# Editing a minibinder against a Marinobacter DUF4178 protein

The starting design is a 70-residue minibinder that lays two helices against its target, a DUF4178 domain-containing protein from Marinobacter. All structures and binding effects here come from computation, not measurement.

Target sequence: MVLDGKTFQSRLGPKGEPADIDDRLVFRDGLFVSEECERRCGYAPAKYWVRVEGERIQMMAEAPCLNADAVIVWRGTVTGDEIEGTYTWVNKRWYWTFEKEFWFKG

Starting design: NLSREEKERIARERIEDFVRKAREANEIIARMSSIFAVFIEGERLVKEMDARFLELMREIRRLLGLEENQ

Predicted starting complex, target first:
């Protein structure tokens, strides 16, 4: 669990727009969490996966909401002490998939 | 009394209207500027679309004679 013990102070915002919030992204015990998304809306720590590509570490996590049918899909790249990527709110219905993509960096 | 073909035409029109509503809802979500607005208002809008979908299905079943629990 190559990112365990790492914490990133990140800025988050809608894709193509300025940052909306500041957040703390935590990797611990094989789990990933966004502290603001957990605190504000119940997106609990979730397992994460990585792929090491030279000096970059790619990560992915799917964090279901405890209080809704939505999932946040996180995809990021860690380079040195920085992380950046996207997270996507996904509310899948069988008649339609509703989604909104955001960015994060820190 | 409507023919089977006319009932099917009306059903298609209702489905097309629903699709337009879903696209509109999707566009509203796409324009939200805060993840927390999406958590609150996006979820509410999806629940509204779920209700519209259920009503659509009831209307289709009634129109095409597929109702089991009218």
């Amino acid at each position: 669990m190559v990112l365990d013990g790492k914490t990133f102070q990140s800025r988050l915002g809608p894709k193509g727009e300025p940052a909306d919030i500041d957040d703390r992204l935590v990797f611990r015990d094989g789990l990933f969490v966004s502290e603001e998304c957990e605190r504000r809306c119940g997106y609990a720590p979730a397992k994460y996966w990585v792929r090491v590509e030279g000096e970059r570490i790619q990560m992915m996590a799917e964090a279901p909401c405890l209080n809704a049918d939505a999932v946040i899909v996180w995809r990021g790249t860690v380079t040195g002490d920085e992380i950046e990527g996207t997270y996507t709110w996904v509310n899948k219905r069988w008649y339609w998939t509703f989604e909104k993509e955001f960015w994060f960096k820190g | 009394n409507l023919s089977r073909e006319e009932k099917e035409r009306i059903a298609r029109e209702r489905i097309e209207d629903f699709v337009r509503k879903a696209r509109e809802a999707n566009e509203i979500i796409a324009r939200m500027s805060s993840i927390f607005a999406v958590f609150i208002e996006g979820e509410r809008l999806v629940k509204e679309m779920d209700a519209r979908f259920l009503e659509l299905m009831r209307e289709i079943r009634r129109l095409l004679g597929l109702e089991e629990n009218q």

The binder's first helix runs along the target's aromatic Y95, W96 and F98. Its second helix begins with I35, F36 and F39 against a largely hydrophobic surface that includes target I21, Y43, W89 and F102. Farther along, binder D50 meets target R93 and Y95.

Each design edits the running best, initially this starting design. Edits carry forward only when the prediction improves.

## Design 1: F36Y and D50L

Upon F36Y and D50L, the complex is predicted to form far less readily. The first edit adds a hydroxyl to a ring lying against target I21 and R40, and the second removes the charge paired with target R93. The binder cannot be placed reliably, so contacts cannot apportion the blame.

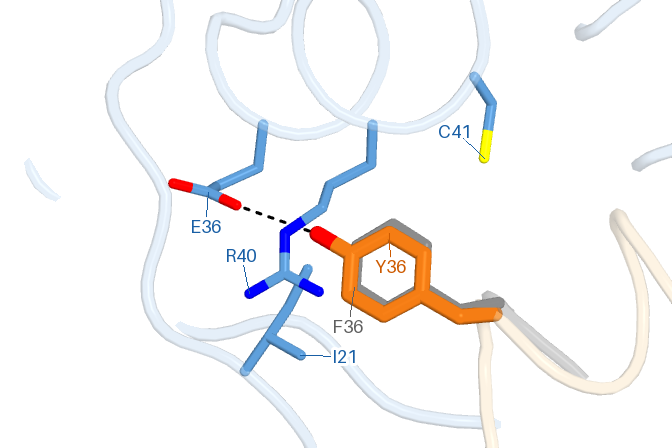
F36Y, with the old side chain gray, the new one orange, and target I21, E36, R40 and C41 blue. In every panel, a dashed line is a polar contact in that particular model; some don't hold up in repeat predictions, and the text doesn't count them.

## Design 2: V19L and A30N

The predicted affinity of the V19L and A30N variant comes out ahead of the running best. In the first helix, position 19 only grazes the target either way. N30 keeps alanine's backbone hydrogen bond to target K100, packs against that residue and adds a bond to the target's E99 backbone, making it the likelier contributor. Both edits carry forward.

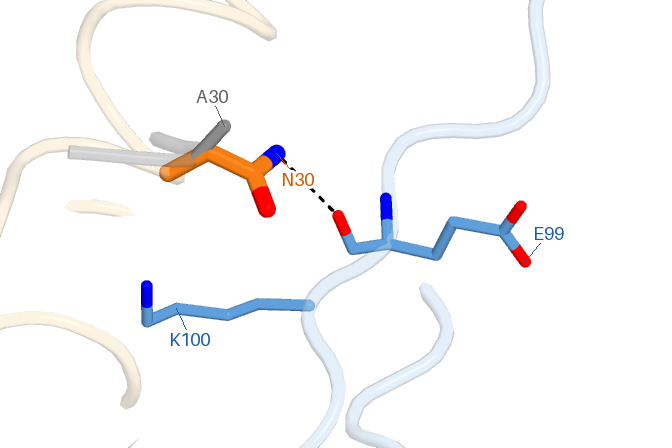
A30N beside target E99 and K100.

## Design 3: D50E

D50E leaves the binder's modelled hold far looser than that of the running best. Glutamate keeps the salt bridge to target R93 and the backbone hydrogen bond to target Y95, but loses the other Y95 bond and the packing against R93. With the charge unchanged, the extra methylene probably spoils the geometry.

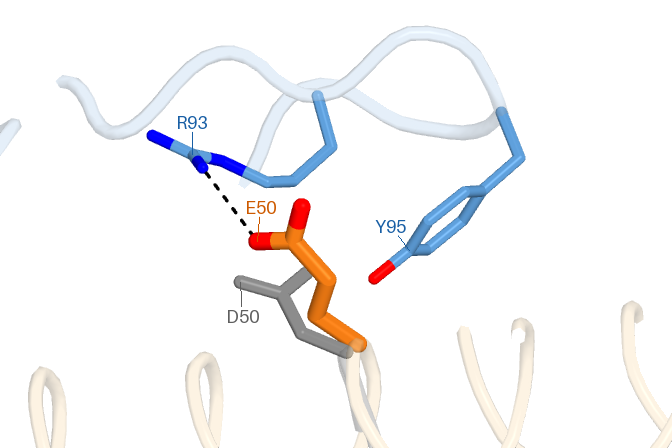
D50E beside target R93 and Y95.

## Design 4: S34N

With S34N, the complex is expected to form less readily. This serine, in the loop between the helices, only brushes target D20, whereas asparagine rests against target I21. Neighboring binder S33 and I35 lose hydrogen bonds to target E17 and D20, respectively, suggesting that the larger residue shifts the loop.

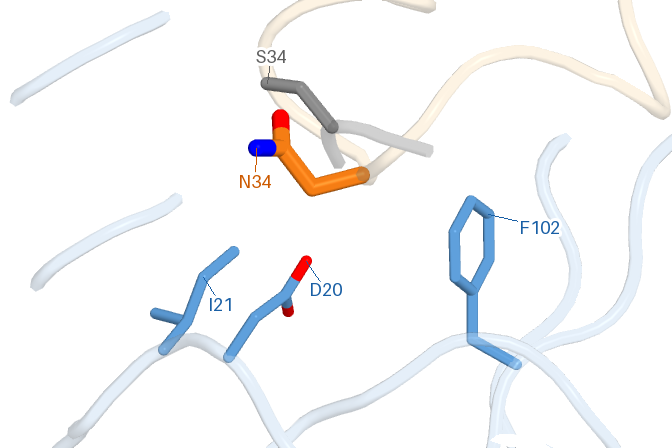
S34N near target D20, I21 and F102.

## Design 5: I35R

The computed affinity of the I35R variant falls behind the running best. Arginine gains a salt bridge to target D23 and a hydrogen bond to target Y87, but gives up isoleucine's contacts with target L12 and D20. Placing a charge on this largely hydrophobic surface may cost more than the new bonds repay.

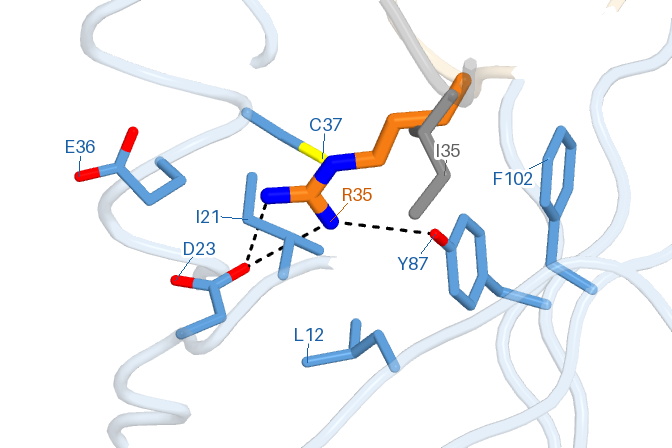
I35R among target L12, I21, D23, Y87 and F102.

## Design 6: F39P and K47L

F39P and K47L leave the predicted hold looser. Proline retains phenylalanine's contacts with target C41 and Y43 but loses C37, I72 and W89, and it lacks the backbone NH that helices normally use. Leucine at 47 forfeits a salt bridge to target D69. Either second-helix edit could be responsible.

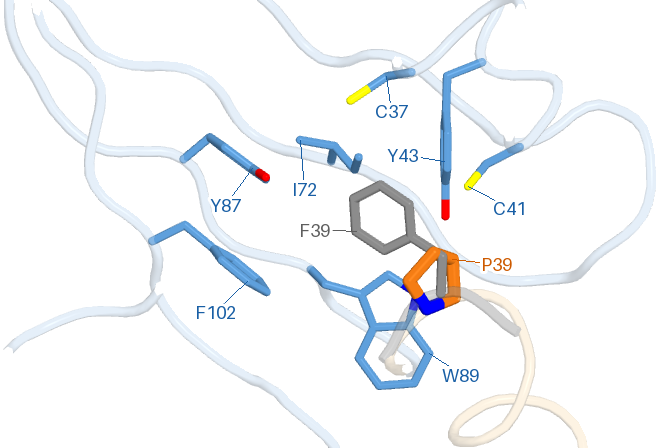
F39P facing target C37, C41, Y43, I72 and W89.

## Design 7: R23Q and G42Y

Upon R23Q and G42Y, the modelled complex forms much less readily. Position 23 stays against target W96. Tyrosine at 42 reaches target W89 and F98, where glycine hardly made contact, while binder I29 loses target W89 and binder N30 loses its bond to target E99. The new ring may crowd the first helix aside.

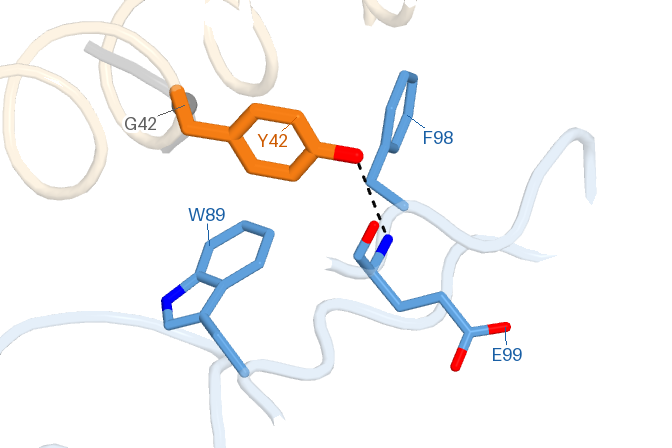
G42Y beside target W89, F98 and E99.

## Design 8: A25G and F39Q

Set against the running best, the A25G and F39Q variant comes out ahead in predicted affinity. Position 25 skims target F98 before and after. Glutamine at 39 packs less widely than phenylalanine but hydrogen-bonds to target Y43 and W89, while binder I35 gains contact with target I72, Y87 and W89. Satisfying the polar groups on those rings plausibly helps, though neither edit is isolated. Both carry forward.

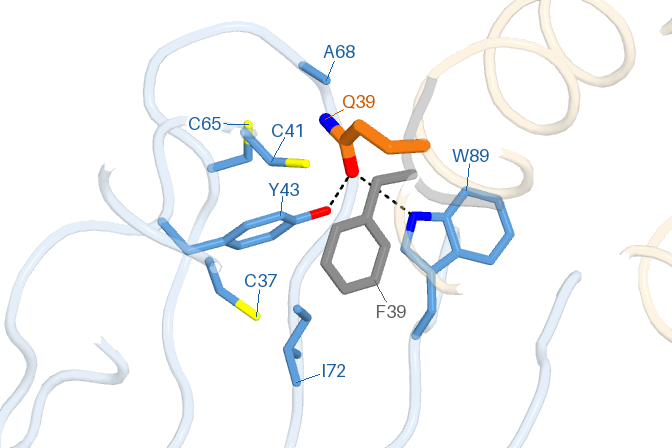
F39Q among target C41, Y43, I72 and W89.

## Design 9: I29M

I29M leaves the computed hold far looser. Methionine keeps isoleucine's contacts with target W89 and F98 and also reaches E99, yet binder N30 and M32 lose their hydrogen bonds to target E99 and K100. The longer side chain may push the end of the first helix off this strand.

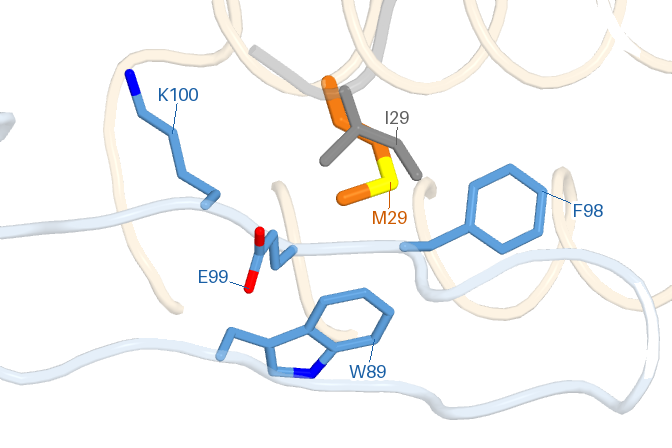
I29M against target W89, F98, E99 and K100.

## Design 10: R23W and Q39V

With R23W and Q39V, the complex is predicted to form far less readily. Tryptophan lies on target W96, as arginine does. Valine still touches target C41 and Y43 but cannot make glutamine's hydrogen bonds to Y43 and W89. That loss is the visible suspect, although R23W may contribute.

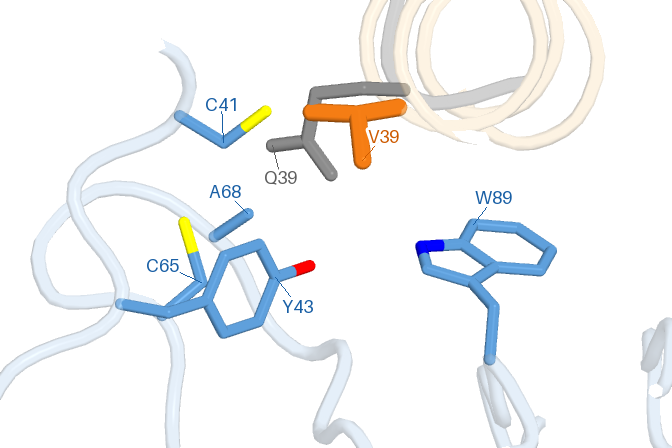
Q39V facing target C41, Y43 and W89.

## Design 11: N30A and Q39F

The modelled affinity of the N30A and Q39F variant comes out far behind. Both edits restore starting residues. Phenylalanine regains its broad packing, but the hydrogen bonds from position 39 to target Y43 and W89 vanish, as does the one from position 30 to target E99. This supports the two amides as a pair without separating their contributions.

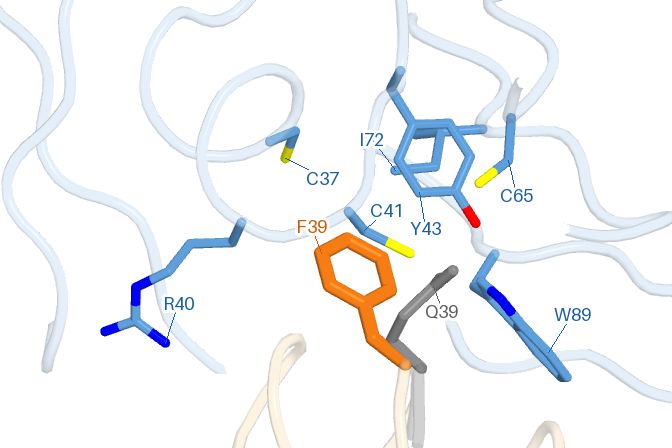
Q39F among target C37, C41, Y43, I72 and W89.

## Design 12: I35F

I35F leaves the predicted hold tighter than that of the running best. Phenylalanine keeps isoleucine's contacts with target I72, Y87, W89 and F102 and extends to target Y43. A larger nonpolar side chain appears to fill this aromatic pocket more completely. The edit carries forward.

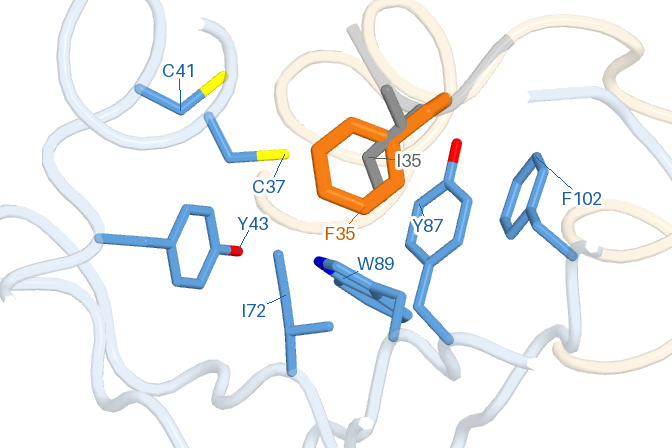
I35F among target Y43, I72, Y87, W89 and F102.

## Design 13: F18V and D50E

Upon F18V and D50E, the complex is expected to form less readily. Valine scarcely reaches target Y95, on which binder F18 rests. Glutamate keeps the salt bridge to target R93 but trades aspartate's hydrogen bonds to target Y95 for one to W94. The result agrees with design 3, leaving the effect of F18V uncertain.

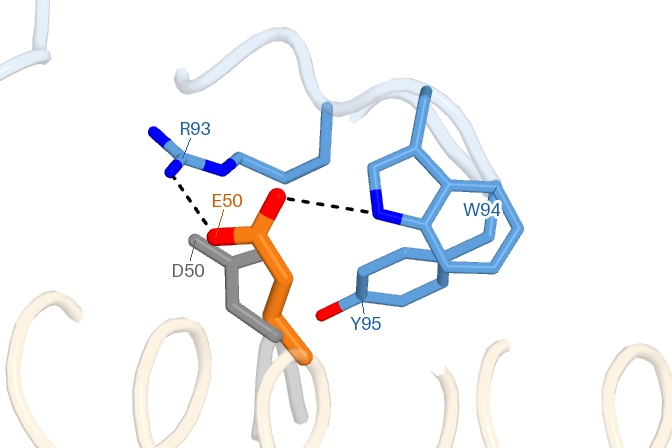
D50E beside target R93, W94 and Y95.

## Design 14: V38A

The computed affinity of the V38A variant trails the running best. Valine sits against target W89, whereas alanine only grazes target K100 and F102. Binder Q39 also loses its hydrogen bond to W89, so valine may both cover that ring and steady its own neighbor.

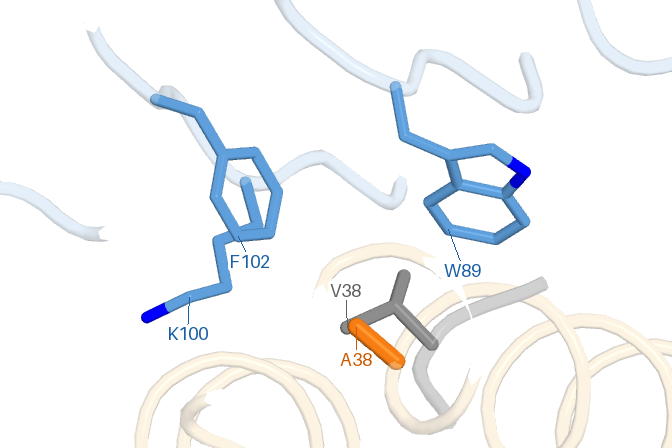
V38A near target W89, K100 and F102.

## Design 15: M49L

M49L leaves the modelled hold about as it was. Both side chains reach from the second helix to target Y95 and F98, suggesting that either hydrophobic shape serves here. The running best keeps methionine.

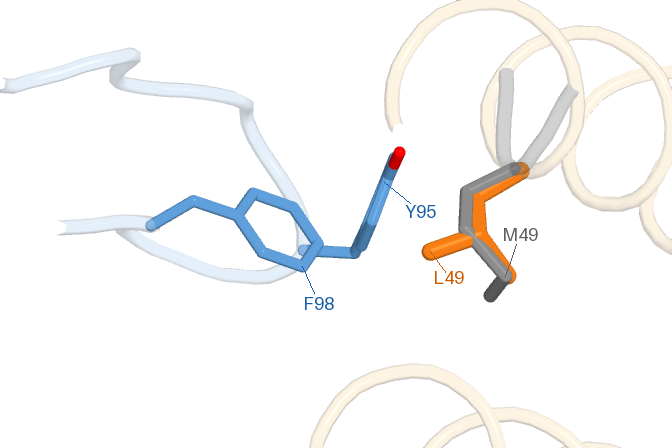
M49L against target Y95 and F98.

## Design 16: F36A

With F36A, the predicted complex forms less readily. Phenylalanine spans target I21, R40 and C41, while alanine makes no lasting contact. Binder F35 picks up target C41, apparently too little to replace the missing ring.

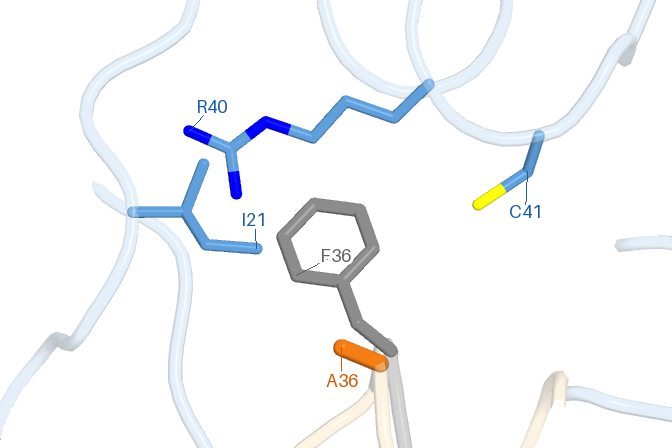
F36A facing target I21, R40 and C41.

## Design 17: A22I and D50L

The predicted affinity of the A22I and D50L variant comes out far behind. The bulkier residue at 22 keeps target W96 but loses Y95. Leucine at 50 touches target Y95 but offers neither aspartate's hydrogen bonds to it nor the salt bridge to target R93. Both edits may contribute.

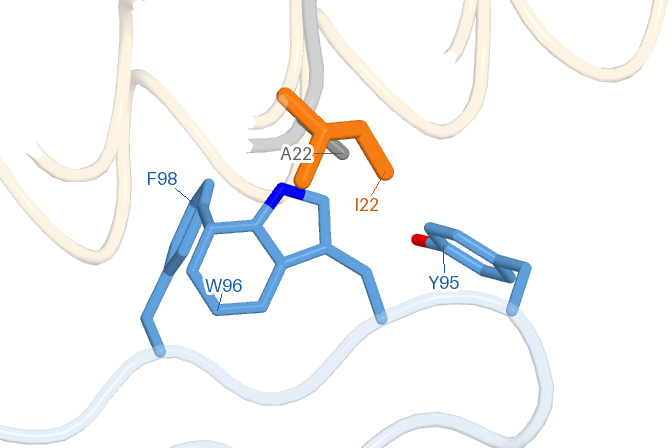
A22I beside target Y95, W96 and F98.

## Design 18: D50L

D50L alone leaves the computed hold far looser. Leucine loses the polar links to target R93 and Y95, and the distant binder N26 and N30 lose their bonds to target E99. Aspartate therefore seems to seat the whole binder, and its removal could suffice to explain designs 1 and 17.

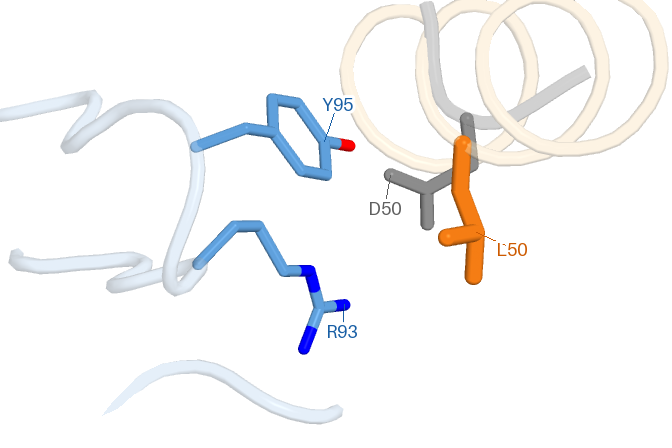
D50L beside target R93 and Y95.

## Design 19: N26H and F36M

Upon N26H and F36M, the complex is predicted to form about as readily. Histidine keeps asparagine's bond to the target's E99 backbone and adds packing and a hydrogen bond with target W96. Methionine retains target R40 and C41 but loses I21. The edits may be neutral or may cancel, and neither is kept.

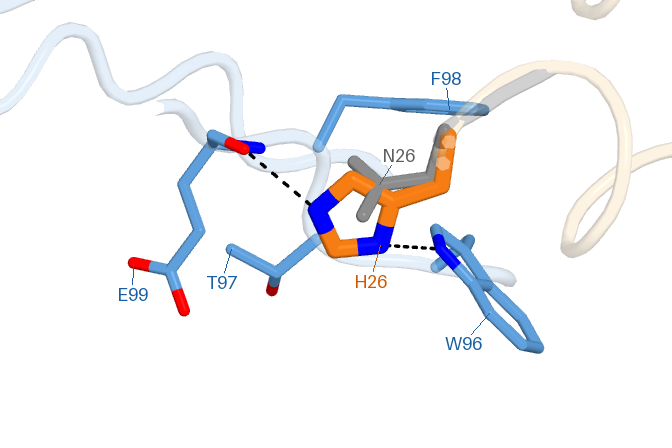
N26H along target W96, T97, F98 and E99.

## What this target wants from a binder

The overall best is design 12, which carries V19L, A25G, A30N, I35F and F39Q. It is predicted to bind far better than the start, with a confidently modelled interface.

Final design: NLSREEKERIARERIEDFLRKAREGNEIINRMSSFFAVQIEGERLVKEMDARFLELMREIRRLLGLEENQ

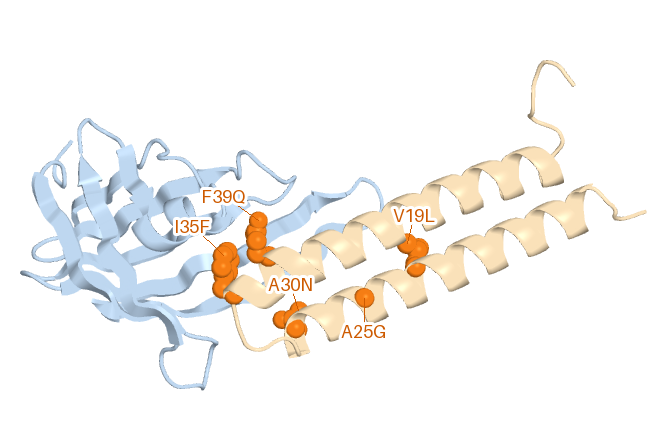
The final complex, with the target pale blue, the binder pale orange and side chains that differ from the start as orange spheres.

On the binder's second helix, the predictions favor aspartate at 50, whose charge and length appear to suit target R93 and Y95. They favor phenylalanine at 35 in the aromatic pocket, a large hydrophobic side chain at 36, and valine over alanine at 38. Position 49 accepts methionine or leucine.

They also favor well-placed amides: glutamine at 39 bonding to target Y43 and W89, and asparagine at 30 bonding to the target's E99 backbone. The evidence for both comes from paired edits.

The predictions argue against lengthening or removing the acid at 50, putting arginine at 35 or asparagine at 34, and trimming 36 or 38 to alanine. Methionine at 29, and possibly a bulky residue at 42, are also disfavored, since their extra contacts come with the loss of hydrogen bonds to the target's strand.